The target is a hemerythrin-like domain-containing protein from Pseudomonadota: MSMMLDKLHQEHINITKLIDVLEKQINSYQENGSINLQLIRDISDYIIHYPDLYHHPKEDLVFELLRHKDKQIEPVINRLLNDHKILYESATSLSRELNRLKDSSNAEILVKQLKNYIALSRSHMDVEEAILFPRAKELLTENDWQQVETGFNYVEDPVFGKVIYKQYENILNSIIDDETG

The starting design is a 67-residue minibinder: MEYREKLSNFNFPPSVLEDFIAYFEARKKSTSDSSEREELQEIIDLLKEKLREAREEERRRRRRRRR

A model of the two together, with the target as the first chain:
């Protein structure tokens, strides 16, 4: 059993917690025009600097190893690889819109971008969890998993790791509030 | 049957379900093992039902938007 799949799954759980916070912000904006731009900015910054840099490259290596073992899965893999590109582009577009906005009174473009990001991110992870990870578990050998493990240096997650960066404290507080409330 | 459990618990858009069906049909064509073929067919049948449901839900959303 690969510890790498457990790590990737835990990272999906963490990302889903962030997405749940983003979705609550959209609902608040649509109900009463209230949206916490700094929180969204912090989450977007986290996504660009951690999941996009460390989570997706690990998955890309898993995909590459798997396509050599199952030729039939290549179209699914190609969709997932394209999703990683689109998710990265979407996160950078969110960052640009957040830098353009002066206040929350005109956040309609941001909200549309958030909806698109959330929908793609959820569907993307669901495909990986439902099809890709189970197939990799069936077909990848211990040597394959060791290649994935040794291909990347450990980087402590600045929100979900042992030491939380001060700049991301509000993200964690928002997750705790969402889970309790 | 990890595939069936996970596929039952998630909702996917029609285009994703179409890709899944194509994948499992290709796997079924590539195996002669009767037990595996039967298991794959059950997954394909589940996915086709979910595809029908997803297309119906899309039709309902379009009717709401036309209002």
């Amino acid at each position: 059993m690969s510890m790498m799949l457990d790590k990737l799954h835990q990272e999906h759980i963490n990302i889903t917690k962030l997405i749940d916070v983003l979705e609550k912000q959209i609902n608040s904006y649509q109900e009463n025009g209230s949206i916490n731009l700094q929180l969204i900015r912090d989450i977007s910054d986290y996504i660009i600097h951690y999941p996009d840099l460390y989570h997706h490259p690990k998955e890309d290596l898993v995909f590459e190893l798997l396509r050599h073992k199952d030729k039939q899965i290549e179209p699914v893999i190609n969709r997932l690889l394209n999703d990683h590109k689109i998710l990265y582009e979407s996160a950078t577009s969110l960052s640009r819109e957040l830098n353009r906005l002066k206040d929350s009174s005109n956040a309609e473009i941001l909200v549309k971008q958030l909806k698109n990001y959330i929908a793609l991110s959820r569907s993307h992870m669901d495909v990986e969890e439902a099809i890709l990870f189970p197939r990799a578990k069936e077909l990848l050998t211990e040597n394959d998993w060791q290649q994935v493990e040794t291909g990347f240096n450990y980087v402590e997650d600045p929100v979900f790791g042992k030491v939380i960066y001060k700049q991301y404290e509000n993200i964690l507080n928002s997750i705790i509030d969402d889970e309790t409330g | 049957m990890e595939y069936r459990e996970k596929l039952s618990n998630f909702n996917f858009p029609p285009s994703v379900l179409e890709d899944f069906i194509a994948y499992f049909e290709a796997r079924k064509k590539s195996t002669s093992d009767s037990s595996e073929r039967e298991e794959l067919q059950e997954i394909i049948d589940l996915l086709k039902e979910k595809l029908r449901e997803a297309r119906e839900e899309e039709r309902r959303r379009r009717r709401r938007r036309r209002r």

The site lies mostly on target helices. Nonpolar residues, including I73, V127, A130, I131 and P134, sit among polar and charged ones such as D70, Q72, R79, D126, E129, R135 and E138. The binder meets them with its first two helices and the connecting loop. All structures and binding effects described here are computed, not measured.

Each trial is compared with the baseline, the best design up to that point, beginning with the starting sequence.

## Trial 1: K6Y, F10Y, D19A, S30A

After K6Y, F10Y, D19A and S30A, the binder is predicted to bind much more loosely. In the baseline, K6 on helix 1 forms a salt bridge with target E129, and D19 on helix 2 forms another with target R79. Loop residue F10 rests against target D126, E129 and A130, while binder S30 grazes target Q72.

The variant cannot be placed reliably on the target. Removing the charges behind both salt bridges is a plausible cause, although simultaneous mutations cannot be judged separately. None is kept.

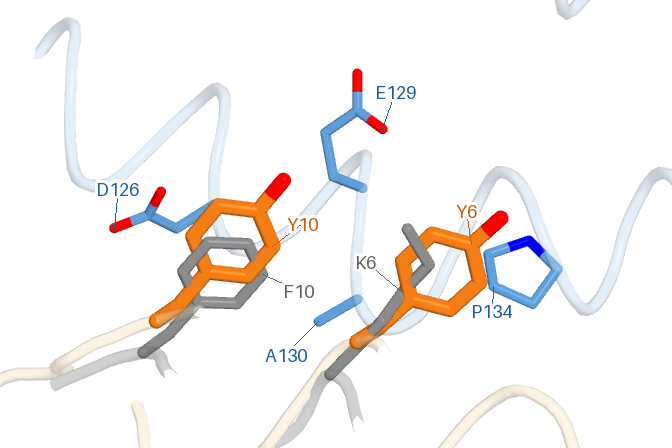
K6Y and F10Y, with old side chains in gray, new ones in orange, and target D126, E129, A130 and P134 in blue. In every panel, a dashed line is a polar contact in that particular model; the text follows the consensus of the predictions, so the two can differ.

## Trial 2: P13A, L17Y, S30A, R61E

If the binder undergoes P13A, L17Y, S30A and R61E, its complex with the target is expected to form more readily. In the binder's loop, P13 brushes target S123, whereas A13 has no lasting contact. On helix 2, A30 touches target Q72 as lightly as serine does. Binder positions 17, on helix 2, and 61, on helix 3, have no stable target partner before or after.

The contacts do not explain the gain, which may arise within the binder's own fold. All four mutations enter the baseline.

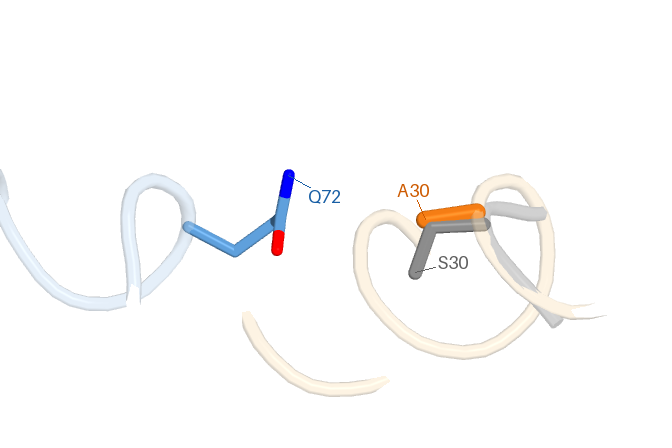
S30A beside target Q72.

## Trial 3: L7T

The prediction for L7T places it far below the baseline. L7, on binder helix 1, lies against target I131, pairing two hydrophobic side chains. With threonine there, no dependable bound arrangement emerges. Threonine is shorter, more polar and less suited to a helix, so it may both cover I131 poorly and unsettle helix 1. Leucine stays.

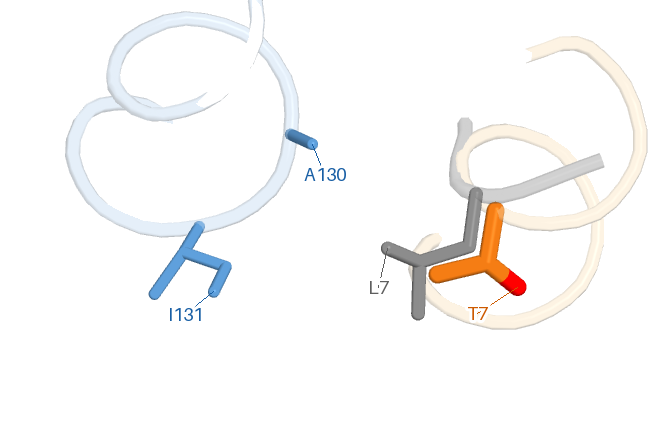
L7T near target A130 and I131.

## Trial 4: Y23F

After Y23F, modelled binding is much weaker. Y23, on binder helix 2, hydrogen-bonds to target D70 and R135 while its ring nestles against Q72, I73, V76 and I131. Phenylalanine keeps the ring and lacks only the hydroxyl, yet the variant's position on the target becomes uncertain. This suggests that the hydroxyl's hydrogen bonds help fix the binder in place. The baseline keeps Y23.

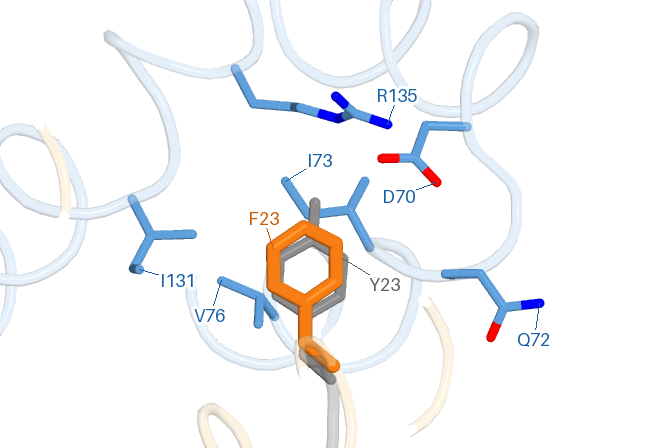
Y23F among target D70, Q72, I73, V76, I131 and R135.

## Trial 5: E2V, F10L, F12H, R27Q

With E2V, F10L, F12H and R27Q, the complex is predicted to form far less readily. In the baseline, binder E2 leans on target P134, and the loop's F10 and F12 together cover target D126, V127, E129 and A130. Binder R27, on helix 2, contacts target Q72 and R135, despite sharing the latter's positive charge.

The variant yields no trustworthy complex to inspect. A smaller residue at 10 and a more polar ring at 12 could weaken the loop's packing, outweighing any relief of repulsion at 27. The set is discarded.

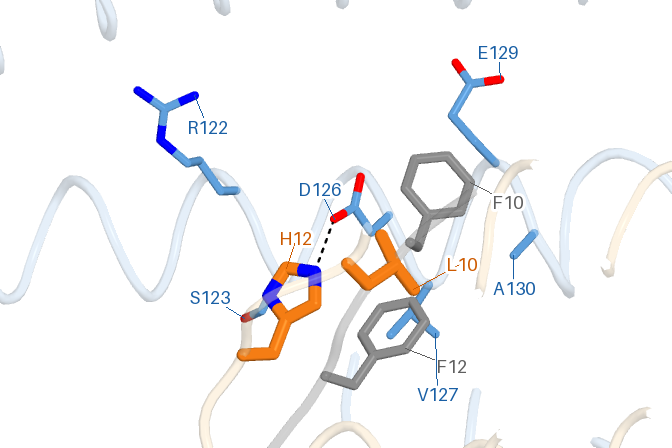
F12H and F10L with target R122, S123, D126, V127, E129 and A130.

## Trial 6: F10Y

Computed against the target, F10Y comes out about level with the baseline. The loop's new tyrosine lies on target D126, E129 and A130, just as phenylalanine does, so the added hydroxyl appears to be accommodated without benefit. The loss in trial 1 therefore probably depends on the other mutations or on their combination. F10 is retained.

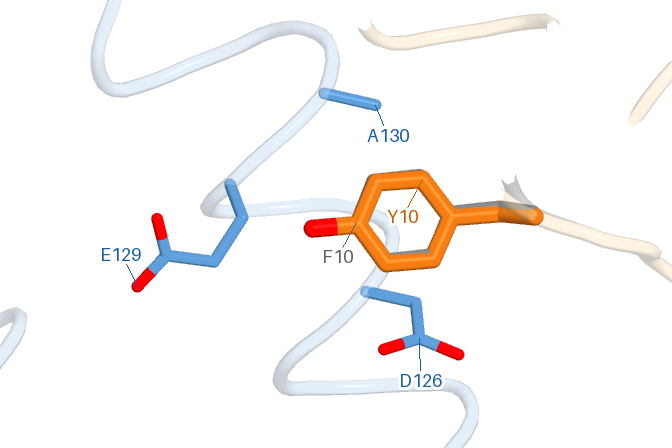
F10Y against target D126, E129 and A130.

## Trial 7: F10L, S15T, A26L, R27K

After F10L, S15T, A26L and R27K, the binder is expected to hold the target far more loosely. Besides shrinking loop residue F10, these mutations alter binder helix 2, where S15 skims target R79, A26 sits against target Q72, and R27 meets target Q72 and R135.

No clear binding orientation is found. Leucine might crowd the space that alanine fills beside Q72, but F10L, shared with trial 5, is also a candidate. The baseline is unchanged.

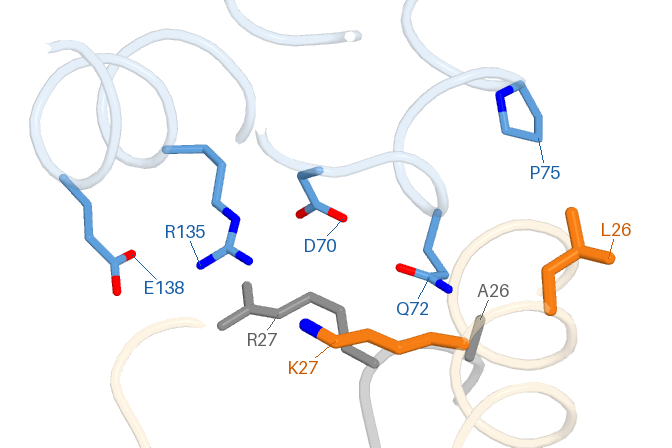
R27K and A26L with target D70, Q72, P75, R135 and E138.

## Trial 8: F10L, F12E, S15T, F24Y

If the binder takes on F10L, F12E, S15T and F24Y, the modelled complex forms much less readily. Binder L10 still reaches target D126 and A130 but loses E129. Binder E12 gives up phenylalanine's packing on target D126 and V127 for contact and a hydrogen bond with S123, and brings a negative charge close to D126. On helix 2, T15 only grazes target R79, as before, and Y24 scarcely reaches target I131, which F24 packs against.

Helix 1 is affected too, with E2 leaving target P134 and Y3 leaving target I131. Lost nonpolar packing and charge repulsion probably outweigh the new hydrogen bond. Nothing is carried forward.

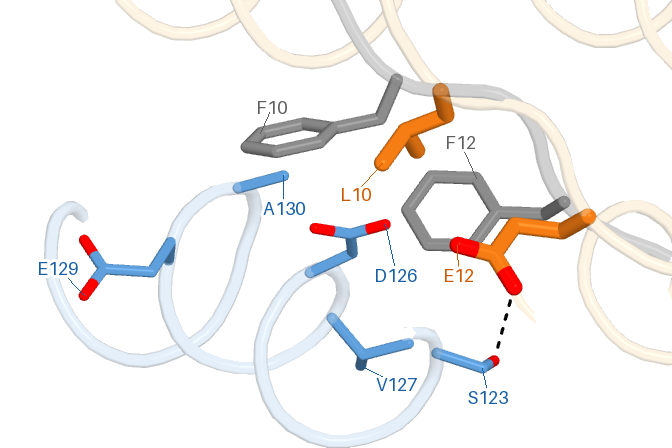
F12E and F10L with target S123, D126, V127, E129 and A130.

## Trial 9: Y23L

In predicted binding, Y23L falls far below the baseline. Leucine preserves contact with target Q72 and I73, but loses V76 and I131 along with the hydrogen bonds to D70 and R135. Binder R27 gains a salt bridge with target D70, which evidently does not compensate. Hydrophobic character alone seems insufficient at position 23, and tyrosine remains.

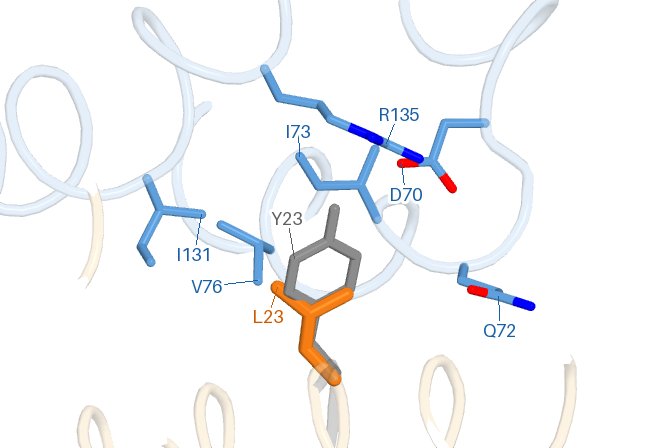
Y23L among target D70, Q72, I73, V76, I131 and R135.

## Trial 10: E2V

After E2V, the binder is predicted to bind about as before. At the start of helix 1, glutamate and valine both rest on target P134. Packing against a proline ring needs no charge, which may explain the tolerance. It also makes E2V an unlikely sole cause of the loss in trial 5. The baseline keeps E2.

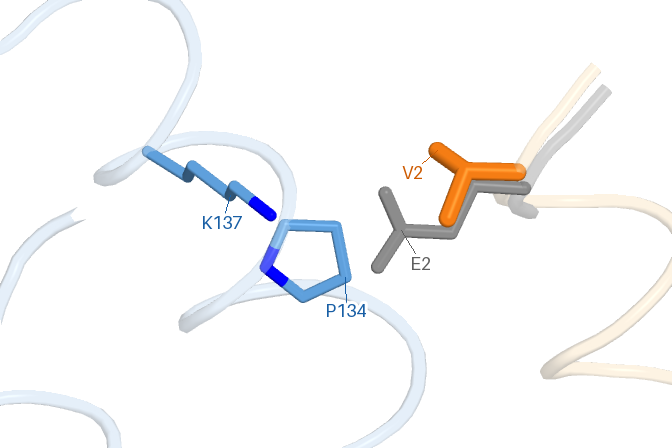
E2V near target P134 and K137.

## Trial 11: E2Y, F12M, F20A, R27A

With E2Y, F12M, F20A and R27A, the complex is expected to form far less readily. Binder F20, on helix 2, covers target V127 and I131, and binder F12 also meets V127. Alanine removes the first ring, and flexible methionine replaces the second. The other mutations change the side chains facing target P134, Q72 and R135.

The variant has no well-defined placement. Stripping the hydrophobic center is a reasonable explanation, though no mutation is isolated. All four are dropped.

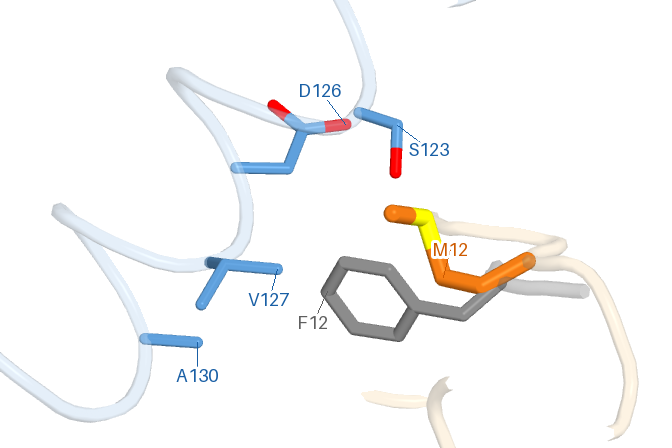
F12M, with the variant laid onto the earlier design's pose, near target S123, D126, V127 and A130.

## Trial 12: Y23R

The calculation puts Y23R far below the baseline. Arginine could in principle pair with target D70, but no convincing complex results. It lacks the aromatic ring that lies on target I73, V76 and I131, and could bring a positive charge near target R135. Together with Y23F and Y23L, this suggests that the site needs ring and hydroxyl together. Y23 stays.

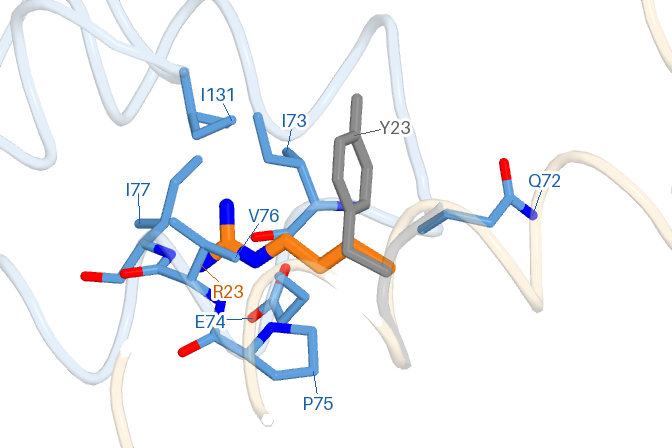
Y23R, with the variant laid onto the earlier design's pose, near target Q72, I73, V76 and I131.

## Trial 13: L47A

After L47A, the binder is predicted to bind more tightly. Position 47 lies on binder helix 3, where neither leucine nor alanine makes lasting contact with the target. The interface nevertheless shifts. Binder E2 gains a salt bridge with target K137, Y3 hydrogen-bonds to the backbone of target R135, and V16 settles against target S123. Meanwhile, binder Y3 loses target I131, and F10 loses target D126 and E129.

A smaller side chain may let the binder's helices pack differently and so adjust the binding face. L47A joins the baseline.

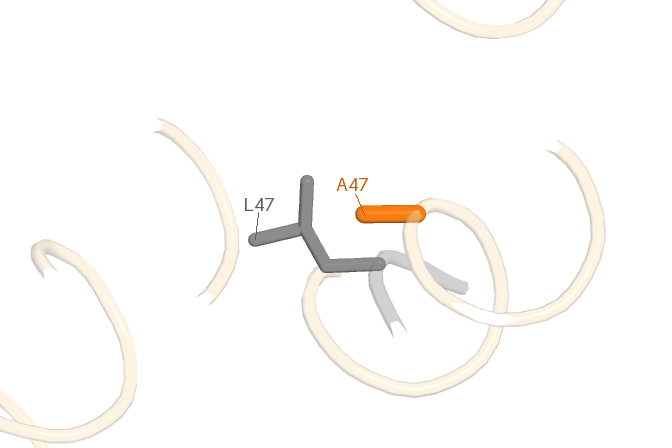
L47A, with no target residue close enough to be drawn.

## Trial 14: E2M, K6N, D19Y, A30N

If the binder undergoes E2M, K6N, D19Y and A30N, its complex is predicted to form less readily. Binder M2 touches target P134 and K137, and Y19 lies on target V76 and R79, but the salt bridges to K137 and R79 are gone. Binder N6 only brushes target E129, A130 and P134, whereas lysine packs against A130. Binder N30 maintains contact with target Q72, while R27 loses it.

Neutral packing seems a poor exchange for complementary charges here, though the other changes may contribute. The baseline stands.

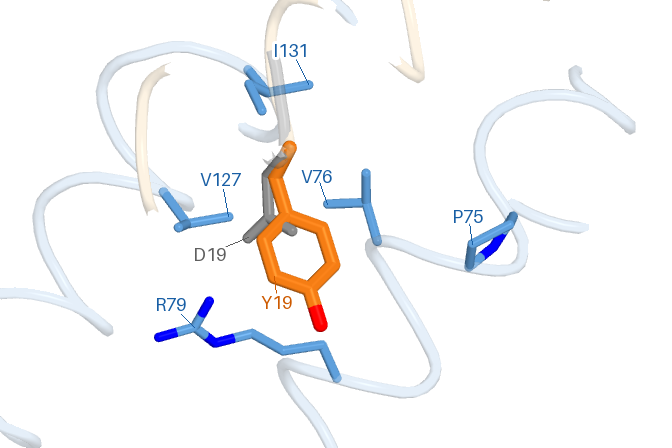
D19Y with target P75, V76, R79, V127 and I131.

## Trial 15: Y3R, F20A, R27A, A30G

Modelling places the combination of Y3R, F20A, R27A and A30G far below the baseline. Binder Y3, on helix 1, lies against target P134 and E138 and hydrogen-bonds to E138 and the R135 backbone. Binder F20 now covers target A130 and I131, while R27 and A30 meet target Q72.

The variant's bound position is unresolved. It lacks two aromatic contact residues, and glycine may destabilize helix 2. F20A and R27A also appear together in trial 11, so their effects cannot be separated. None of these mutations is adopted.

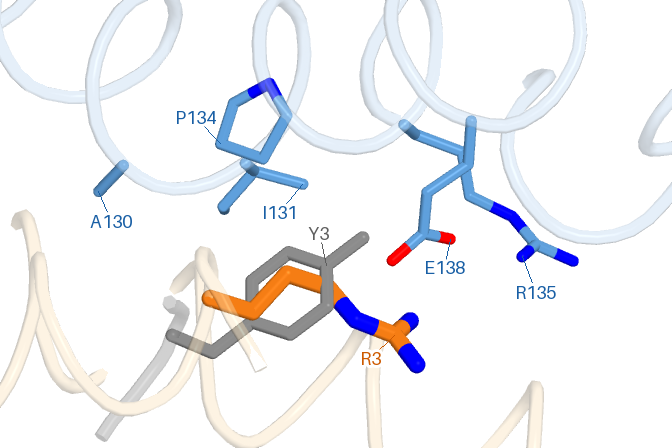
Y3R near target A130, I131, P134, R135 and E138.

## The resulting design

The best design overall carries P13A, L17Y, S30A, L47A and R61E: MEYREKLSNFNFAPSVYEDFIAYFEARKKATSDSSEREELQEIIDLAKEKLREAREEERRERRRRRR

It is predicted to bind far better than the starting design, and its interface is modelled with confidence.

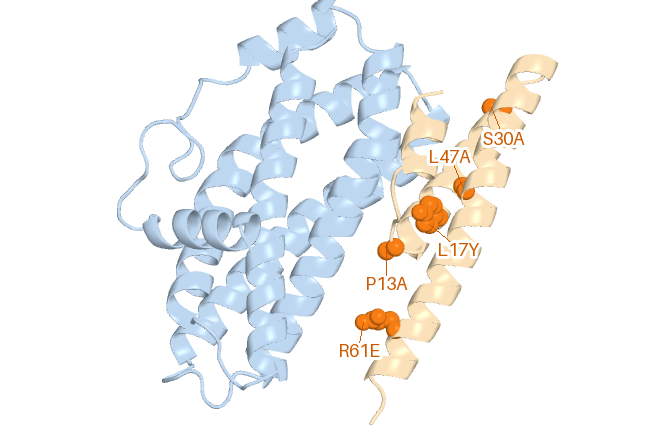
The whole final complex, with the target in pale blue, the binder in pale orange and side chains that differ from the start as orange spheres.

The predictions favor a binder that covers the target's nonpolar patch around V127, A130 and I131 and matches the polar groups nearby. The clearest preferences are tyrosine at binder position 23, bonding to target D70 and R135, and leucine over threonine at 7, although L7 is not among the final contacts. Binder F12, V16 and F20 supply hydrophobic packing, Y3 combines packing with hydrogen bonds, and small A26 and A30 fit against target Q72. Acidic D19 and E2 pair with target R79 and K137, respectively. Support for these roles comes from contacts and combined mutations, so it is less direct.

Binder positions 2 and 10 tolerate valine and tyrosine, respectively, at least before L47A, and the predicted gains come from mutations at the edge of the interface or away from it. The predictions argue against replacing Y23 or putting a small polar residue at 7 and, more tentatively, against shrinking the interface aromatics, removing salt bridges or placing a negative charge beside target D126.